Fitting a helical minibinder to a DUF4224 domain

This site on a DUF4224 domain-containing protein from Burkholderiaceae posed a problem of mixed chemistry. Aliphatic side chains lay among acids, hydroxyls and exposed backbone, so a binder had to cover greasy surface without stranding the polar groups beside it. All structures and binding outcomes here were computed rather than measured.

Target sequence: MTERLLSEADLVRVTGKKRYGKQAEWFKATFGIDVVTAANGAVIMTWSTFESLQAKKAGLAGDAPGTRERPALRSVHRAA

Starting binder, 93 residues: SGSVEEVIITILYALNFLMRNPKALKAGRRILRLLEELKKKFPGELKKNIEIVMRDMRGIMAANAGKERELSPAEAQEEEEIRAALKELIARA

Folding the sequences together gives this model.
């Protein structure tokens, strides 16, 4: 299983923060999740996880992530 | 070592899976059981990071309690791959 990590430069670019702690704070403030870190405090993030966080946030703007309630959206949800 | 990075990448992949499948509550519980075992193998920062991922996963599951969704065959295969990777890490620890 091979994942690509965000580089140090990637983390600065996506968070706008140069300090490790500020980057971690940015992830918590932006996505509501606690991040994992290396021993030196550097945030460890994969591109696939970052993309999922972005998709979750976009879904939270209008709906819960992964929610599919198409049959129930018309107030007629007592089918069985 | 590379084993530390492998653990971190694997637990992040587990979290990512649940973020993409937030209603896969049975799969989440199966993965959490393995994360609990994995956590016991490591002290310090790695244990803390496993605990962080477990807390994030539990939050997702709590938000979707009672809303179980069946996984597609592809999603079920992905879960099996994650669990296999976790089991391998537990065995090597």
């Amino acid at each position: 299983m091979t994942e690509r990590l965000l580089s140090e430069a990637d983390l600065v670019r996506v968070t706008g923060k140069k300090r490790y702690g500020k980057q971690a704070e940015w992830f918590k403030a932006t996505f509501g999740i606690d991040v994992v870190t290396a021993a030196n405090g550097a945030v460890i993030m994969t591109w696939s996880t970052f993309e999922s966080l972005q998709a979750k946030k976009a879904g939270l703007a209008g709906d819960a992530p992964g929610t599919r309630e198409r049959p129930a959206l018309r107030s007629v949800h007592r089918a069985a | 070592s590379g084993s530390v990075e492998e653990v971190i990448i694997t637990i992040l992949y587990a979290l990512n899976f649940l973020m993409r499948n937030p209603k896969a509550l049975k799969a989440g519980r199966r993965i959490l059981r393995l994360l609990e075992e994995l956590k016991k193998k490591f002290p310090g920062e790695l244990k803390k990071n496993i605990e962080i991922v477990m807390r994030d996963m539990r939050g997702i599951m709590a938000a979707n309690a009672g809303k179980e969704r069946e996984l597609s065959p592809a999603e079920a295969q992905e879960e099996e791959e994650i669990r296999a990777a976790l089991k391998e890490l537990i065995a090597r620890a």

The binder's helix 1 lay along target Ile44, Thr49, Ser52 and Leu53, while helix 3 followed the target loop from Ile33 to Ala39. Each variant was made from and compared with the reference, meaning the best design up to that point. All mutations were in the binder.

1. Ile52 to Asp was predicted to bind far more weakly. The isoleucine, on helix 3, had rested against target Asp34, and the variant could not be placed reliably on the target. Trading a hydrophobic contact for a carboxylate next to another carboxylate was the likely cause.

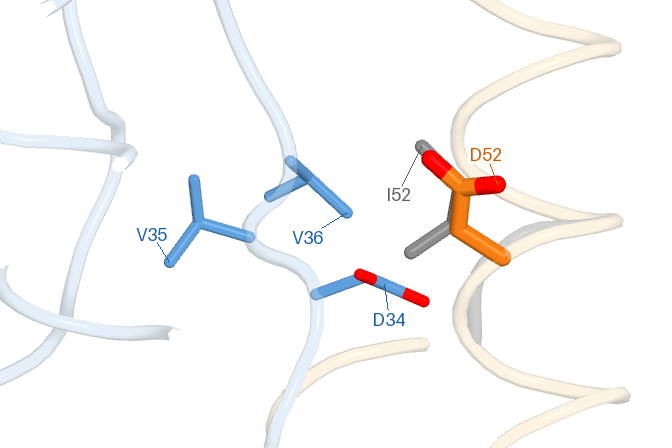
Ile52 (gray) to Asp (orange), overlaid on the earlier pose, with target Asp34, Val35 and Val36 in blue. Throughout, dashed lines are the polar contacts of just the one model drawn; the text goes by what most predictions agree on, which may be fewer bonds.

2. Asp56 to Lys left predicted binding about the same and was not kept. On helix 3, the aspartate had touched target Ile33 and hydrogen-bonded to the backbone of Asp34, close to that residue's negative charge. In a different pose, lysine formed a salt bridge with Asp34 but approached target Lys28, perhaps exchanging one repulsion for another.

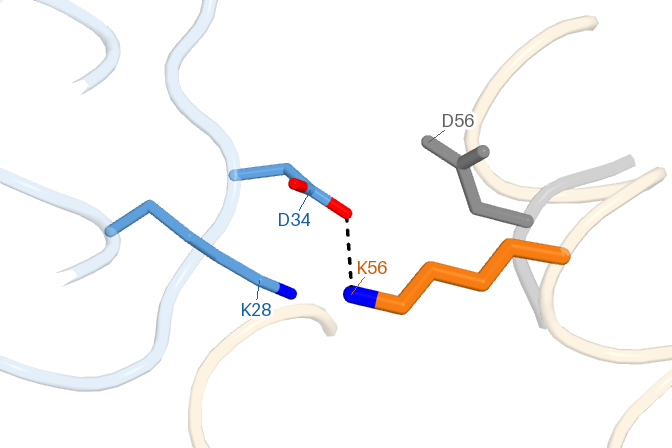
Asp56 to Lys near target Lys28 and Asp34, with the old binder overlaid on the new pose.

3. Asp56 to Asn improved the modelled interface and became the reference. Asparagine kept both the contact with target Ile33 and the bond to the Asp34 backbone, and a shift in pose brought binder Ile52 against target Val36. The neutral amide probably relieved the repulsion while preserving interactions that lysine had given up.

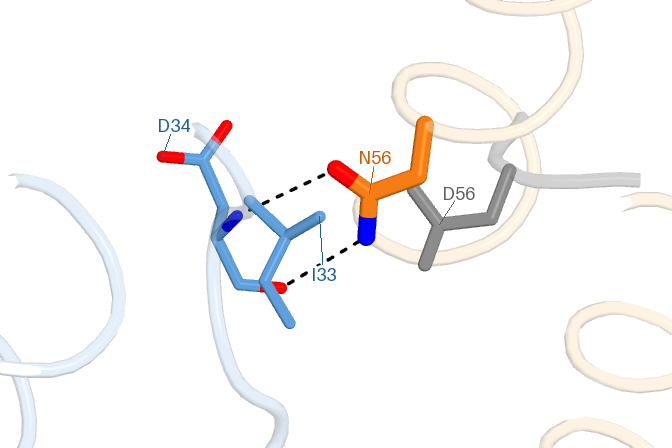
Asp56 to Asn beside target Ile33 and Asp34.

4. Tyr13 to Arg with Glu45 to Gln was predicted to bind far more tightly, and both were carried forward. On helix 1, Tyr13 had only grazed target Glu3, and arginine found no lasting partner. On helix 3, Glu45 had brushed target Thr37, Ala38 and Ala39, whereas glutamine, in a shifted pose, hydrogen-bonded to both the backbone and side chain of Thr37 and leaned on Ala39. An amide can donate hydrogen bonds as a carboxylate cannot, although this pair alone could not assign the credit.

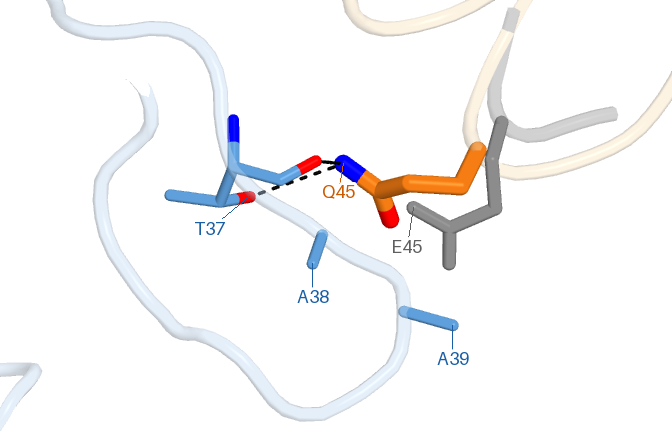
Glu45 to Gln with target Thr37, Ala38 and Ala39.

5. Met19 to Ile was expected to help and joined the reference. Methionine on helix 1 had reached target Thr49, Ser52 and Leu53, and isoleucine retained the latter two. Elsewhere, binder Arg13, Asn16 and Arg20 gained packing against target Glu3, Thr49 and Ser52, respectively. The shorter, branched side chain may have let the helix settle closer.

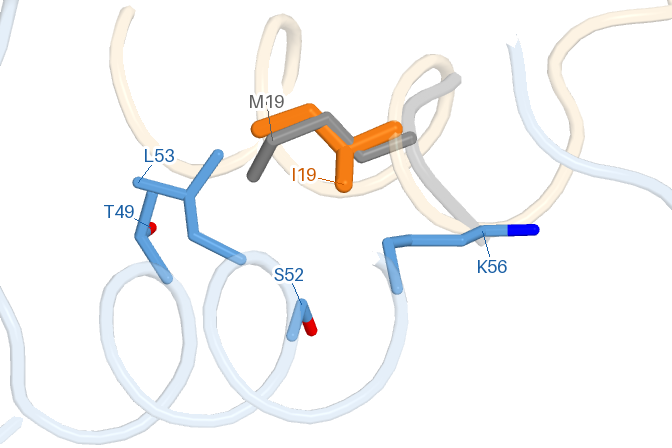
Met19 to Ile with target Thr49, Ser52, Leu53 and Lys56.

6. With Leu12 to Asn and Glu70 to Pro, the modelled interface deteriorated. Leu12 on helix 1 had nestled among target Val36, Ile44 and Thr46. Asparagine hydrogen-bonded to target Thr46 and Thr49 but let go of the aliphatic pair, and binder Arg13 parted from target Glu3. Position 70, in a loop, made no stable contact either way. Lost hydrophobic packing seemed the likelier cause, though the proline could have contributed.

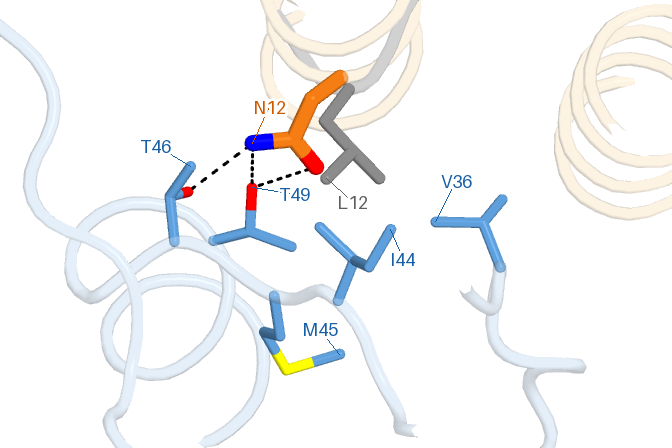
Leu12 to Asn among target Val36, Ile44, Thr46 and Thr49.

7. Leu12 to Lys weakened predicted binding severely. No dependable pose emerged once lysine replaced the leucine that had covered target Val36, Ile44 and Thr46. Burying a charge on this largely nonpolar patch would presumably have stripped away its water with little in return.

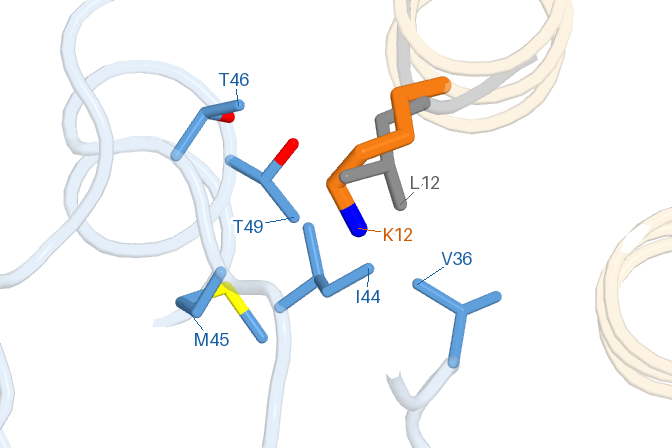
Leu12 to Lys with target Val36, Ile44 and Thr46.

8. Arg55 to Glu made little difference to the prediction, and the reference stood. The helix 3 arginine had formed a salt bridge with target Asp34, while glutamate had no consistent partner. Salt bridges open to water often contribute little, which may be why even a charge reversal was tolerated.

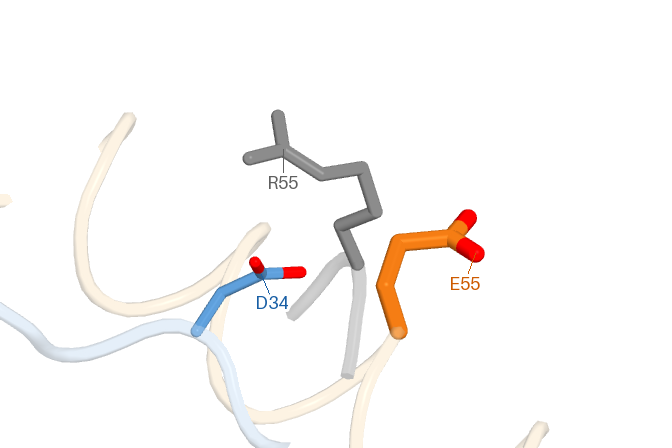
Arg55 to Glu with target Asp34.

9. Ala63 to Glu was expected neither to help nor to hurt. Neither side chain engaged the target from this part of helix 3, so the added charge probably stayed in solvent. Binder Arg13 lost its contact with target Glu3 at no evident cost.

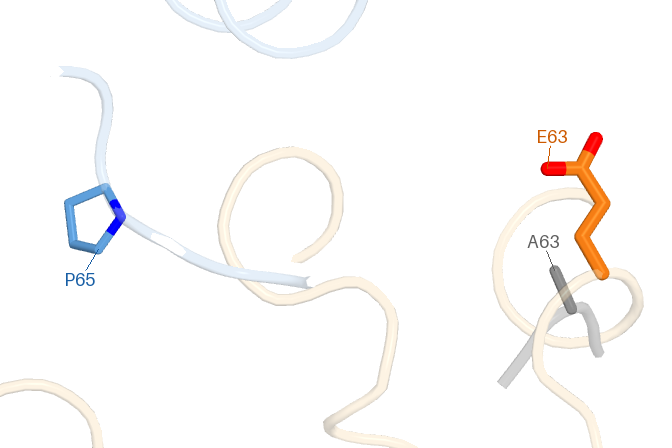
Ala63 to Glu with target Pro65.

10. Ile19 to His with Ile52 to Glu was predicted to bind far more weakly. Ile19 had covered target Ser52 and Leu53, Ile52 had covered target Asp34 and Val36, and the variant had no trustworthy placement. Both binding helices had lost a hydrophobic contact residue. The acid at position 52 echoed variant 1 and might have been enough alone, so the effect of histidine remained unknown.

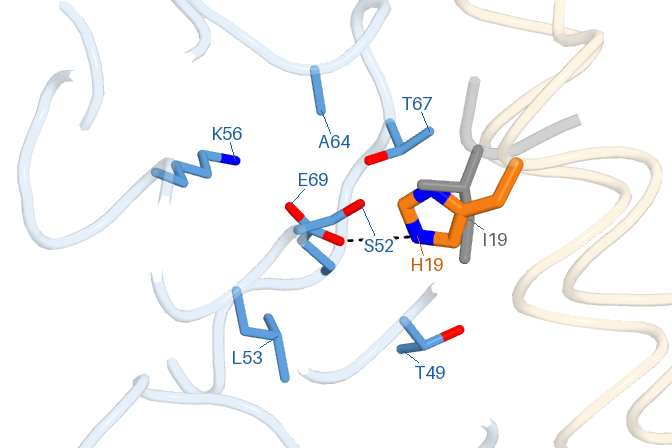
Ile19 to His with target residues including Thr49, Ser52, Leu53 and Lys56.

11. Glu5 to Trp left the modelled interface about as good as before and was not adopted. Glutamate, early in helix 1, had skimmed target Leu5. Tryptophan lay against target Leu5 and Ile44, while binder Arg13 came away from target Glu3. The contacts did not explain why the extra packing brought no gain.

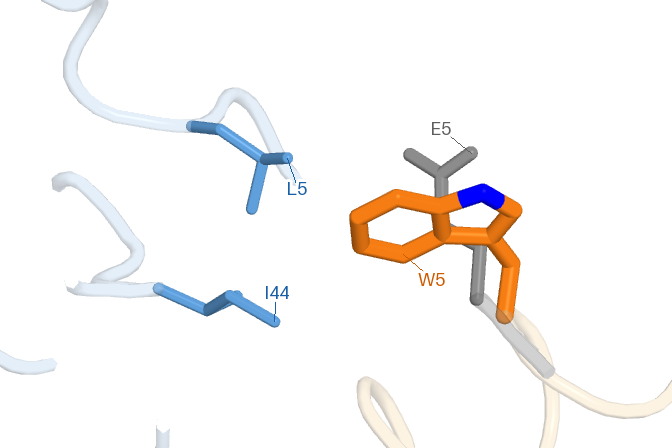
Glu5 to Trp beside target Leu5 and Ile44.

12. Arg20 to Lys with Ala63 to Val produced no clear change in predicted binding. Arginine on helix 1 had rested on target Ser52, whereas lysine only brushed Ser52 and Lys56. Binder position 63 still had no regular partner. Neither position appeared to bear much of the load.

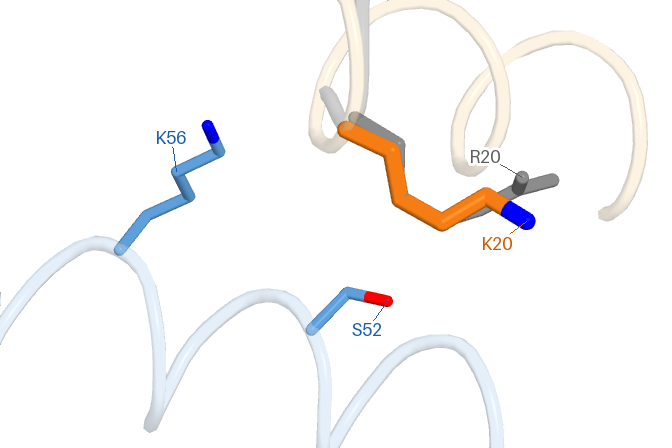
Arg20 to Lys with target Ser52 and Lys56.

13. Val4 to Glu with Glu5 to Lys was predicted to bind about as tightly as the reference. Position 4 stayed clear of the target, and position 5 kept only a glancing contact with target Leu5. The start of helix 1 was probably exposed enough to accept either charge.

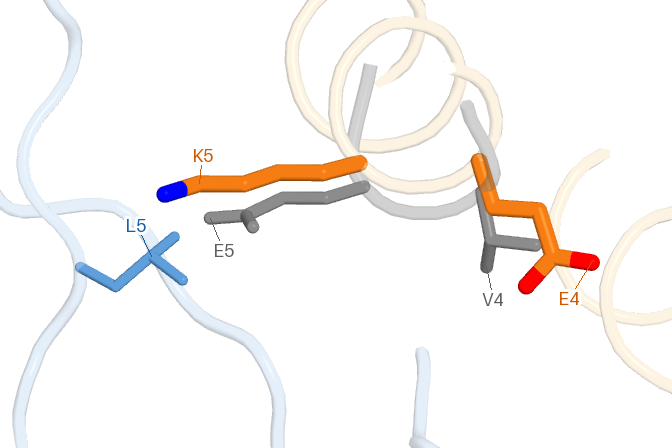
Val4 to Glu and Glu5 to Lys with target Leu5.

14. Arg13 to Tyr had little effect on expected binding, so arginine stayed. Both side chains lay against target Glu3. Because restoring the original tyrosine cost essentially nothing, the large gain in variant 4 most likely came from Gln45.

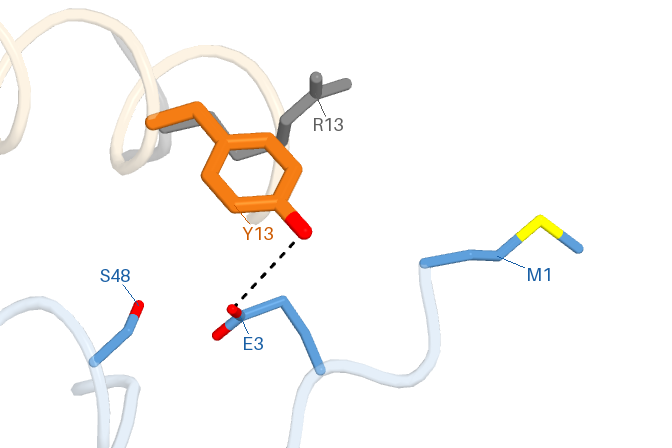
Arg13 to Tyr with target Met1, Glu3 and Ser48.

15. Arg20 to Lys, this time alone, left predicted binding level with the reference. Packing on target Ser52 again gave way to light contact with Ser52 and Lys56. This suggested that the valine in variant 12 had not been masking an effect of the lysine.

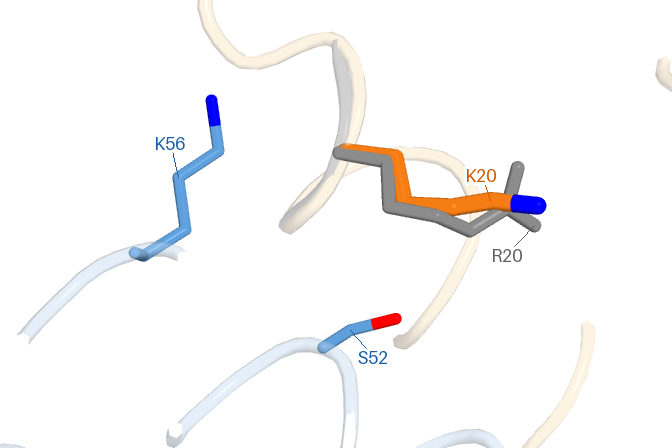
Arg20 to Lys near target Ser52 and Lys56, with the old binder overlaid on the new pose.

16. Leu12 to Thr with Arg20 to Glu made the modelled interface deteriorate sharply. Threonine touched target Thr46 but no longer reached Val36 or Ile44. Glutamate kept contact with target Ser52 and added a hydrogen bond to it, while binder Arg13 lost target Glu3. The uncovered hydrophobic patch was the probable cause, in line with variants 6 and 7, but the charge reversal was not tested alone.

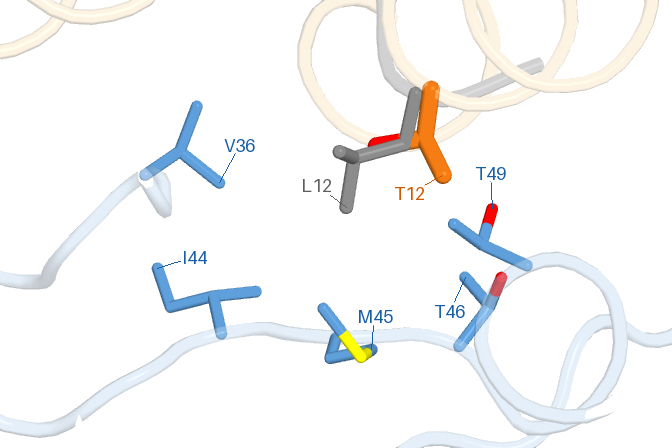
Leu12 to Thr with target Val36, Ile44 and Thr46.

17. Glu5 to Lys with Leu12 to Phe was expected to bind much like the reference and was not kept. Lysine lost the faint contact with target Leu5. Phenylalanine covered target Val36, Ile44 and Thr46 and extended to Met45 and Thr49. Binder Ile52 moved from target Val36 to Val35, and binder Ile8 and Arg13 lost target Ile44 and Glu3, respectively. The larger ring apparently did the leucine's job, with its added reach offset by losses nearby.

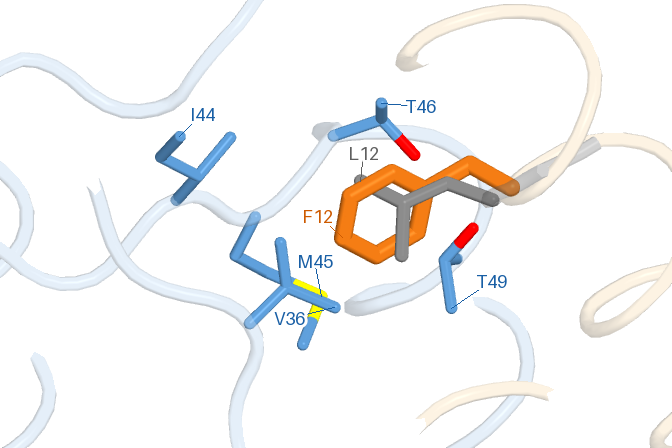
Leu12 to Phe among target Val36, Ile44, Met45, Thr46 and Thr49.

The best design overall was variant 5, which carried Tyr13 to Arg, Met19 to Ile, Glu45 to Gln and Asp56 to Asn. It was predicted to bind far more tightly than the start, with a confidently modelled interface.

Final sequence: SGSVEEVIITILRALNFLIRNPKALKAGRRILRLLEELKKKFPGQLKKNIEIVMRNMRGIMAANAGKERELSPAEAQEEEEIRAALKELIARA

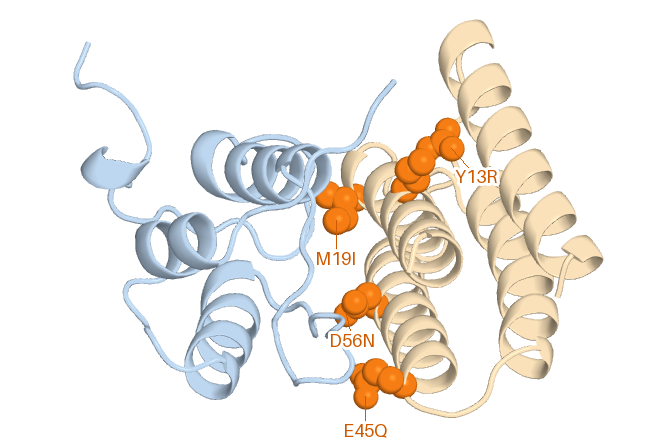
The final complex, with the target pale blue, the binder pale orange and side chains that differ from the start as orange spheres.

On helix 1, the predictions favored a large hydrophobic residue at position 12, leucine or phenylalanine, over target Val36 and Ile44, and isoleucine at 19 against target Ser52 and Leu53. On helix 3, they favored isoleucine at 52, flanked by neutral amides that could hydrogen-bond to the target loop: Gln45 to Thr37 and Asn56 to the Asp34 backbone. Binder Asn16 bonded to target Ser48 and Ser52, and binder Asn49 to the Thr37 backbone, though neither was varied.

Binder positions 4, 5, 13, 55 and 63 tolerated the mutations tried, and position 20 accepted lysine. The choices to avoid, according to the predictions, were a charged or small polar residue at 12, an acid at 52, and an acid in place of the amide at 56 or, probably, at 45.